Q: What is the target, and what is the starting binder?

A: The target is an Imm-5-like domain-containing protein, possibly just one domain of it: MRDIRFVAEHRGGLLKKEDHCLLMNWACDCAEHVFPLYGDIKDLRVKKAISAGRDWAEGIAPVGDAIKAAREVHSAAGESTDSLFAVIARSAGHAAATAHMADHCVGAAGYALKAVRIAGKAVDEERKWQDDKLSLKVRELVLSAREMKRI

The binder is a nanobody, numbered sequentially along its chain: QVQLQESGGGLVQAGESLRLSCAASGGFSNLRAVGWFRQAPGKEREFVASISGYTGTRYAMDFVKGRFTISRDNSKNTLYLQMNSLKPEDTAVYYCAARARAGFRRRVEGYDYWGQGTQVTVSS

Co-folded model of the target and the binder:
Amino acid sequence: MRDIRFVAEHRGGLLKKEDHCLLMNWACDCAEHVFPLYGDIKDLRVKKAISAGRDWAEGIAPVGDAIKAAREVHSAAGESTDSLFAVIARSAGHAAATAHMADHCVGAAGYALKAVRIAGKAVDEERKWQDDKLSLKVRELVLSAREMKRI
Amino acid sequence: QVQLQESGGGLVQAGESLRLSCAASGGFSNLRAVGWFRQAPGKEREFVASISGYTGTRYAMDFVKGRFTISRDNSKNTLYLQMNSLKPEDTAVYYCAARARAGFRRRVEGYDYWGQGTQVTVSS
């Protein structure tokens, strides 16, 4: 059973739509923050995943667009032999997948930390950055979930 | 933590251009996004355009597409809005805004820091 706090109200959970959208925006922020570690990302599926997730959170695009973009960017990750690119693409994919199930936002953050580790940068500083960027409305929810998963 | 100060507003005729500036004391580091909103008399404050603090990706509303260009100069800690082909409907107070936390891109409550605004008046 998934944590009911991350399950949308229309699916019988406790997560209000506005909070779900805040988790999406945070997940997208986490993924985008590590894009510069790779440099120029030419695979458009990475940016498309982020734009689809953010458009869903703004009420402009349907959940199906975000789900499709997530699948496409996960394919980009699987096609690549570059481990840093693949992890950044996985982070973007989990960010977009947050539209479907909100706990993917923690996965997006986790893959962003993995990108920082691969790049030889300070993972604890990135984790603090991620936590500091949480909307206050969802901060306690995410921090408790991260502690449970040791992320 | 960041203070925002707009400049460059004024009175212009329809079809003319203006360039707005926003000085960000403390710079753009630690900001998720910086952007512009506007408020016409009797209307709600509305989103115009923003730049991601991490990737530089620009996002703008369709009503200004092709006429307004958002940009920033990190060495001067300044955000710009180049407004071309101005129309009377563009008359508003323009606000520079920034957010440090995850939030809605197009909503006022998604932004943590605000300038005091600069008036743009476009006469026909």

All structures and binding outcomes here are computational estimates, and none has been measured.

Q: Where is the site?

A: It spans helical target residues from E18 to H33, R54 to E58 and W129 to R139, plus loop residues I60 and L134 to L136. Below, edited residues are the binder's and their partners are the target's.

Q: The first round pairs N30T in CDR1 with G103N in CDR3. The backbones of N30 and G103 hydrogen-bond to K133 and N25, respectively. Is predicted affinity left intact?

A: No, it drops sharply, and the variant has no reliable placement. Position 103 may lack room for a side chain, though either edit could be responsible.

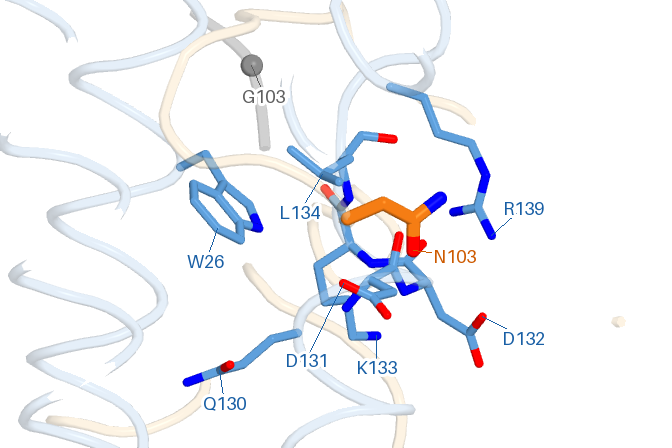
G103N is overlaid on the earlier pose near W26 and K133, with the old side chain gray, the new one orange and target residues blue. The close-ups each come from a single predicted structure, whose polar contacts are dashed; some don't hold up in repeat predictions, and the text doesn't count them.

Q: Next come Y54V and A100R. Y54 in CDR2 rests against H33 and W129, while A100 in CDR3 bonds to K133 through its backbone. Explain whether predicted affinity is gained or lost.

A: It is gained, and both edits enter the current lead. V54 and R100 keep those contacts, so a small hydrophobic side chain apparently suffices against the two rings. Binder R101 adds packing against L134 and S135, and binder R99 moves away from the like-charged target R54, though binder R106 loses some contacts. The loop may sit better, but neither edit can be credited alone.

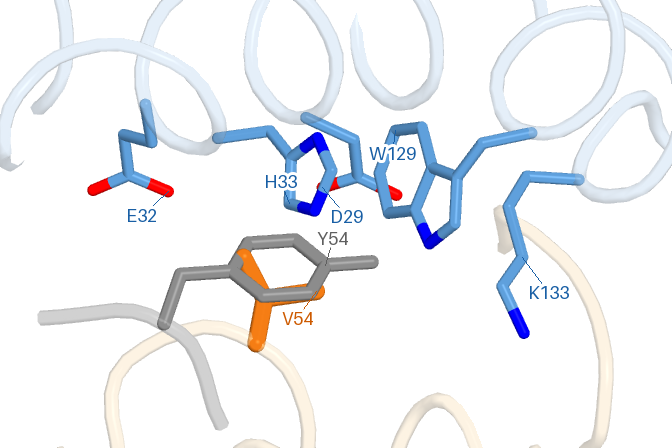
Y54V is shown with H33 and W129.

Q: In CDR3, F104 lies against E18, C21 and L22, and R106 against E58. Is F104S with R106G predicted to outperform the current lead?

A: No, it falls far behind, with no dependable binding mode. Serine probably cannot cover the patch a phenyl ring covers, and glycine removes a positive side chain beside an acid.

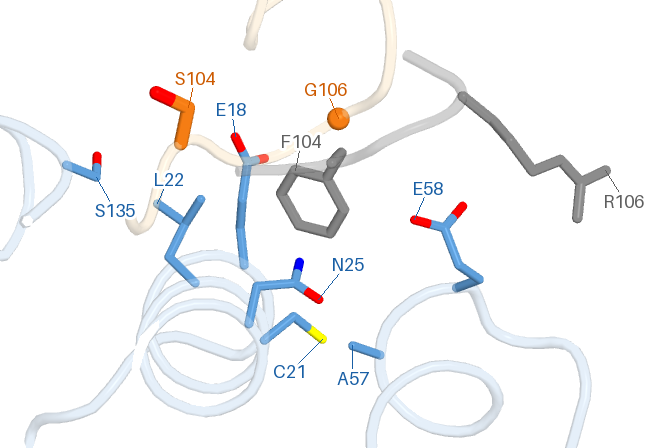
F104S and R106G are overlaid on the earlier pose near C21, L22 and E58.

Q: R100 bonds to K133 through its backbone. R101 hydrogen-bonds to the backbones of D132 and L134 and lies along K133 to L136, near the like-charged R139. Do R100A and R101K preserve modelled affinity?

A: No, it drops steeply and the placement becomes uncertain. Alanine at 100 worked in the starting pose, so suspicion falls on lysine, which lacks arginine's broad array of hydrogen-bond donors.

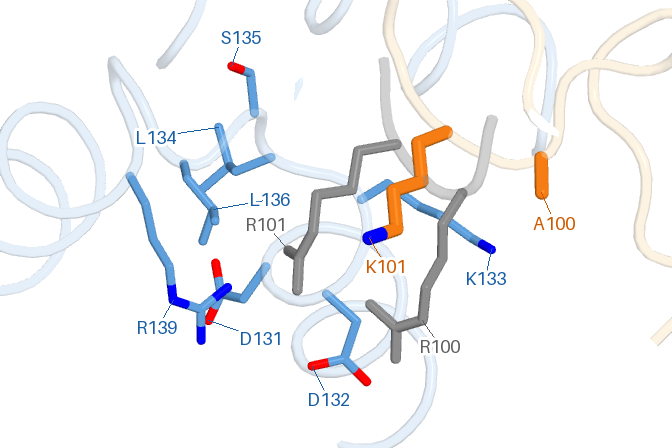
R101K and R100A are shown with D132 through L136.

Q: Now F104S, at the ring touching E18, C21 and L22, joins R107K, at a CDR3 position without a steady partner. Is affinity expected to rise or fall?

A: It is expected to fall heavily, with no trustworthy complex. Losing the ring is the likelier cause, since both variants carrying F104S fare this way.

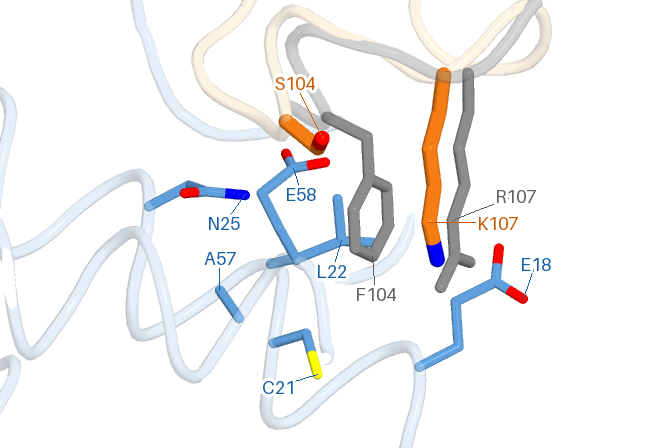
F104S and R107K are overlaid on the earlier pose near L22 and A57.

Q: R101 lines the D132 to L136 stretch, while A102 touches W26 and pairs backbones with K133. Does R101G with A102S beat the current lead?

A: No, it is predicted to underperform. G101 only grazes K133. S102 keeps alanine's contacts and adds a hydrogen bond to D29, and binder R105 gains a salt bridge with D55. These gains seem too small to repay the lost arginine.

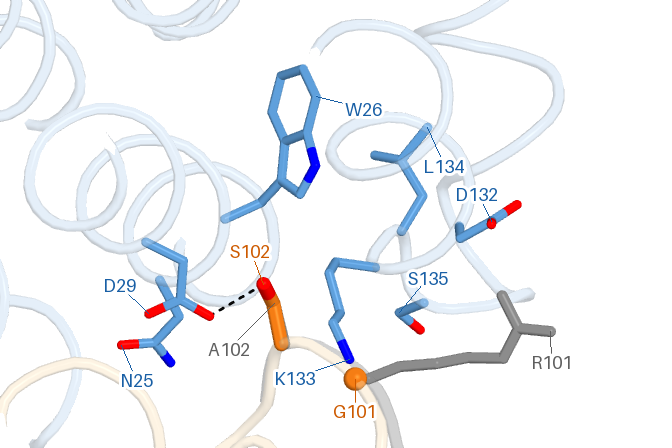
A102S and R101G are shown with W26, D29 and K133.

Q: What about A102G, at the residue touching W26 and K133, with R105Y, whose original backbone bonds to E58? Does predicted affinity hold?

A: No, it drops greatly, leaving no credible pose. Glycine removes the methyl group against W26 and may loosen the loop, while tyrosine removes a positive charge near acidic residues.

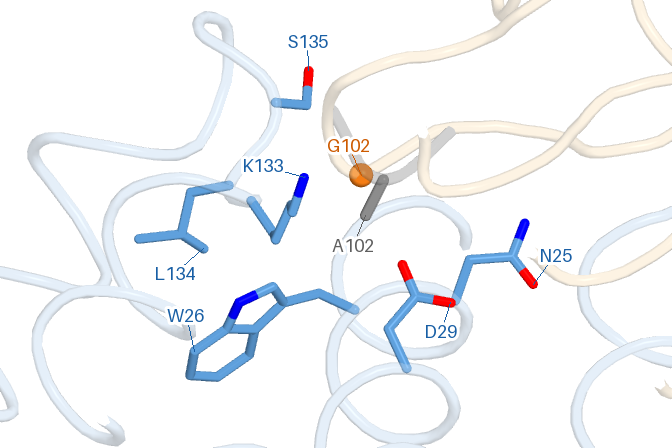
A102G is shown with W26, D29 and K133.

Q: N30 bonds to K133 through its backbone, and R107 has no lasting contact. Do N30K and R107S gain or lose affinity?

A: They lose a great deal in the prediction, and the docking is unresolved. Lysine might repel K133, but the earlier threonine variant also fared badly, so asparagine may instead support the shape of CDR1.

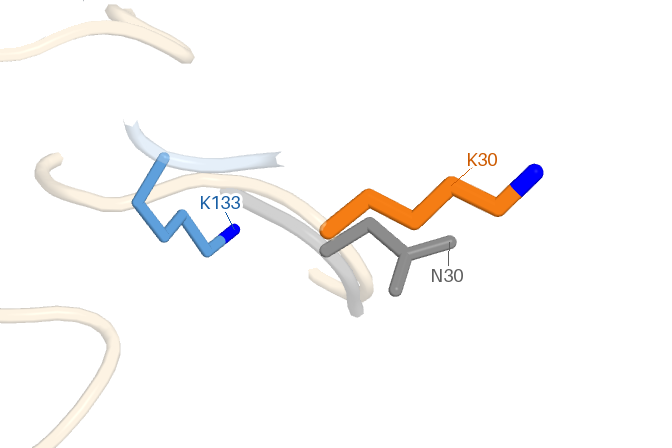
N30K is overlaid on the earlier pose beside K133.

Q: R101A changes the arginine along D132 to L136, and R107H the one without a partner. Does this variant outperform the current lead?

A: No, its predicted binding is far weaker, with no settled position. Alanine cannot make arginine's side-chain hydrogen bonds. The contacts do not explain why the glycine variant kept a pose, though the accompanying edits differ.

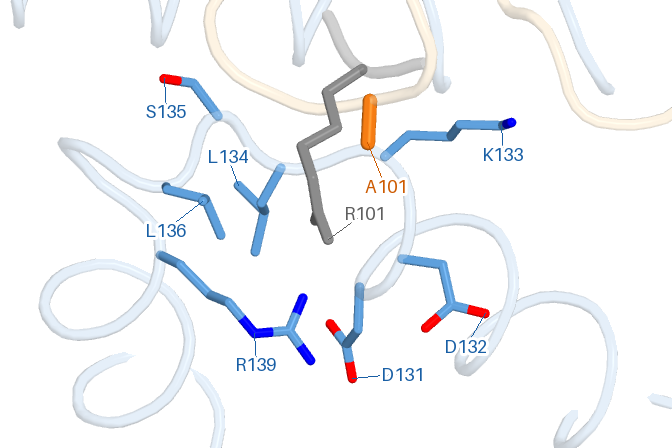
R101A is overlaid on the earlier pose near D132, L134 and R139.

Q: R101K and A102G alter neighbors that contact D132 to L136 and W26. Is computed affinity intact?

A: No, it drops sharply, and no convincing arrangement emerges. Keeping the charge at 101 does not rescue this pair, which may weaken both hydrogen bonding and packing.

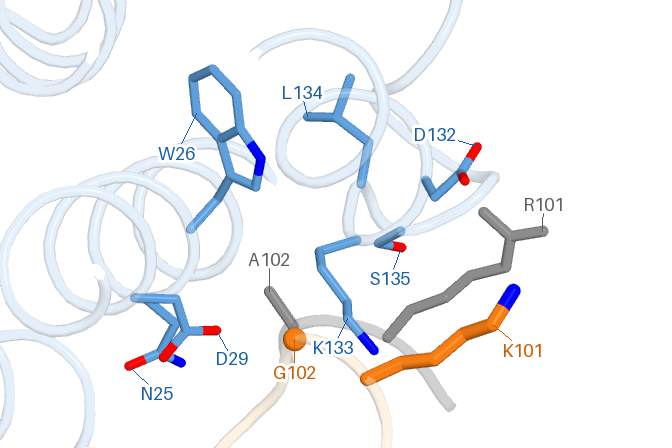
R101K and A102G are shown with W26, K133 and L134.

Q: The backbones of R100 and G103 bond to K133 and N25. Explain whether R100G with G103L gains or loses affinity.

A: It is predicted to lose heavily, and its placement is unreliable. As with asparagine, a side chain at 103 may crowd the target or distort the turn. Glycine at 100 could also loosen the loop.

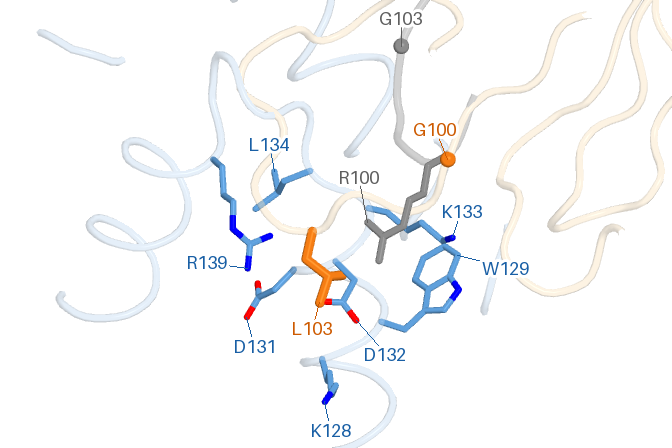
R100G and G103L are overlaid on the earlier pose near D132 and K133.

Q: T57 in CDR2 has no steady contact, and A102 meets W26 and K133. Does T57S with A102S outperform the current lead?

A: Yes, it is predicted to bind better, and both edits carry forward. S57 still has no stable partner. S102 stays against W26 and adds hydrogen bonds to D29 and the K133 backbone. Binder R105 now rests against target R54 despite their like charges, and binder T55 leaves E32. A small hydroxyl linking two parts of the site is the plausible benefit, although T57S is not separated from it.

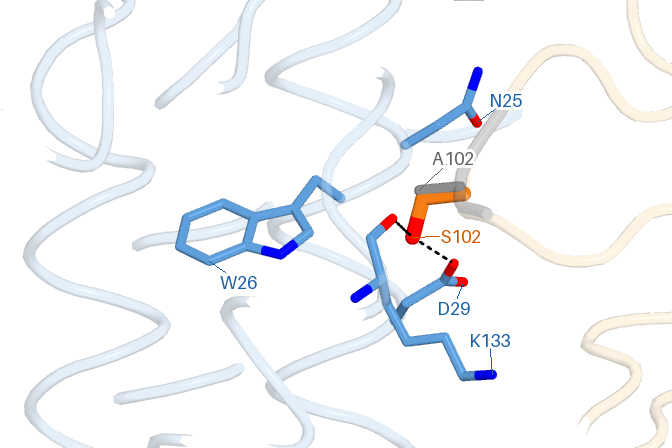
A102S is shown with N25, W26, D29 and K133.

Q: In CDR3, R107 now brushes A57, and V108 has no steady partner. Do R107K and V108E leave predicted affinity intact?

A: No, it drops steeply, with no dependable pose. Such sparse contacts do not explain the loss, though glutamate may be unwelcome near an acid-rich site.

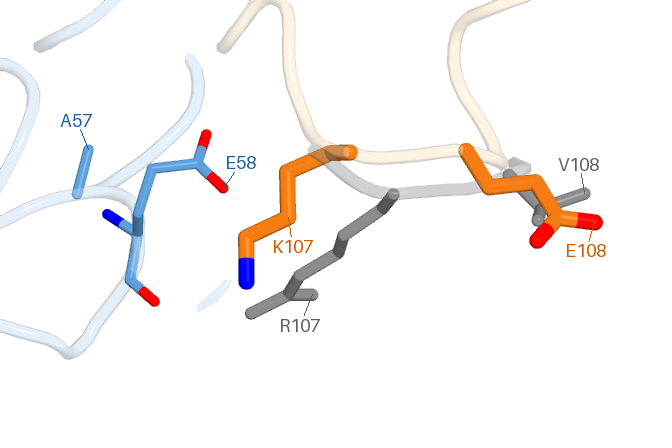
R107K and V108E are overlaid on the earlier pose near A57 and E58.

Q: R32 in CDR1 forms salt bridges with D29 and E32, close to target R54. R105 touches R54, forms a salt bridge with D55 and bonds to E58 through its backbone. Do R32Y and R105P gain or lose affinity?

A: They are expected to lose a great deal, and the complex is uncertain. Neither replacement can form salt bridges, and proline also restricts the backbone.

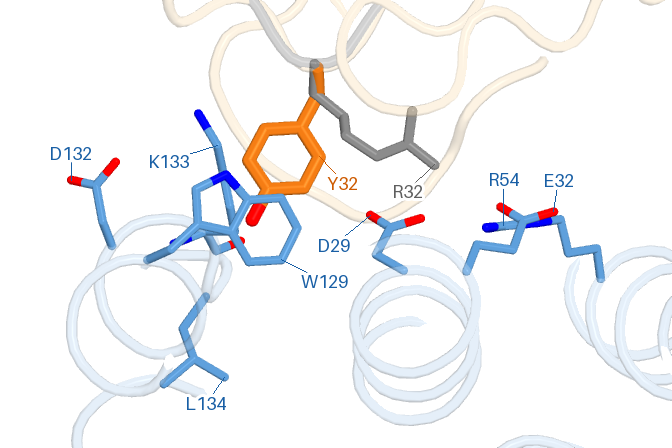
R32Y is overlaid on the earlier pose near D29, E32 and R54.

Q: R32Y, at the partner of D29 and E32, now joins R106Y. R106 lies against E58 and I60, its backbone bonded to E58. Does this beat the current lead?

A: No, it is predicted to underperform badly, without a reliable placement. Aromatic bulk probably cannot replace positive charge beside these acids.

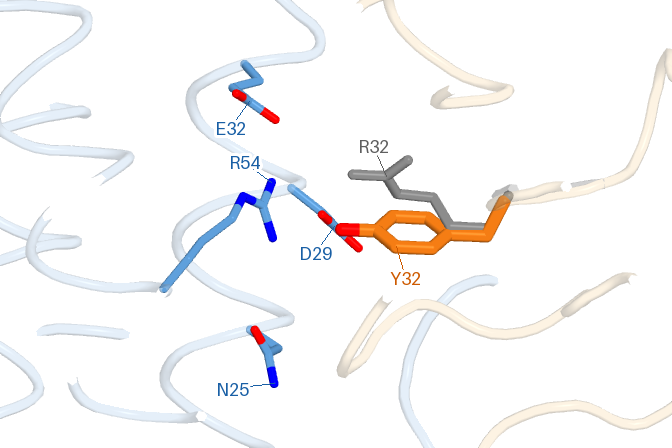
R32Y is overlaid on the earlier pose near N25, D29 and E32.

Q: R101 follows D132 to L136, and R105 meets R54, D55 and E58. Do R101K and R105K preserve modelled affinity?

A: No, it drops sharply and the binding mode is unresolved. Both charges remain, suggesting that arginine's reach and hydrogen-bonding geometry matter at one or both positions.

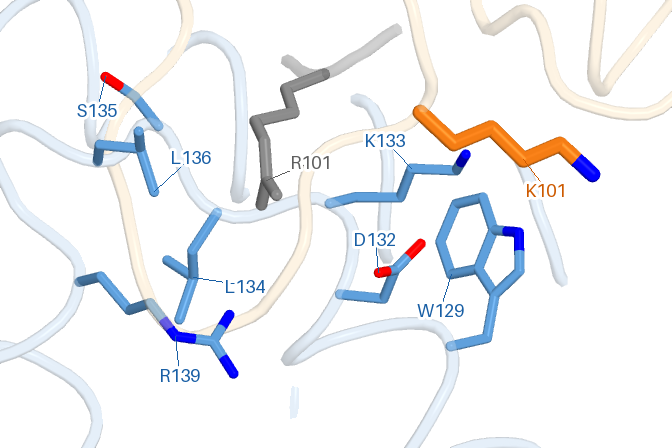
R101K is shown with D132, L134 and R139.

Q: Which design is best overall?

A: The one carrying Y54V, T57S, A100R and A102S is predicted to bind far better than the start, with moderate confidence in its interface: QVQLQESGGGLVQAGESLRLSCAASGGFSNLRAVGWFRQAPGKEREFVASISGVTGSRYAMDFVKGRFTISRDNSKNTLYLQMNSLKPEDTAVYYCAARRRSGFRRRVEGYDYWGQGTQVTVSS

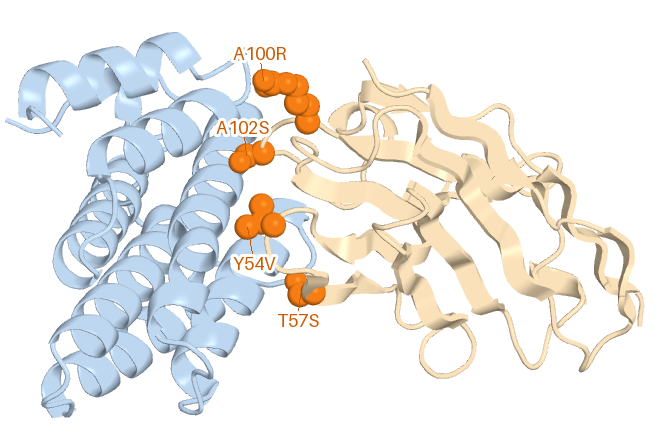
The final complex shows the target in pale blue, the binder in pale orange and the changed side chains as orange spheres.

Q: What does this target want from a binder?

A: The predictions favor an interface carried by CDR3. Binder R101 bonds to the target backbone at D132 and L134, a small hydroxyl at 102 reaches D29 and K133, glycine at 103 sits by N25, and F104 covers C21 and L22. Arginines meet the target's acids: binder R32 with D29 and E32, R100 with D132, R105 with D55, and R106 with E58. Valine at 54 suffices against H33 and W129, and N30 is best kept.

The predictions disfavor replacing R101 even with lysine, adding bulk at 103, shrinking 102 to glycine or 104 to serine, and removing the charges at 32, 105 or 106. Because every edit came paired, these preferences for single positions remain inferences.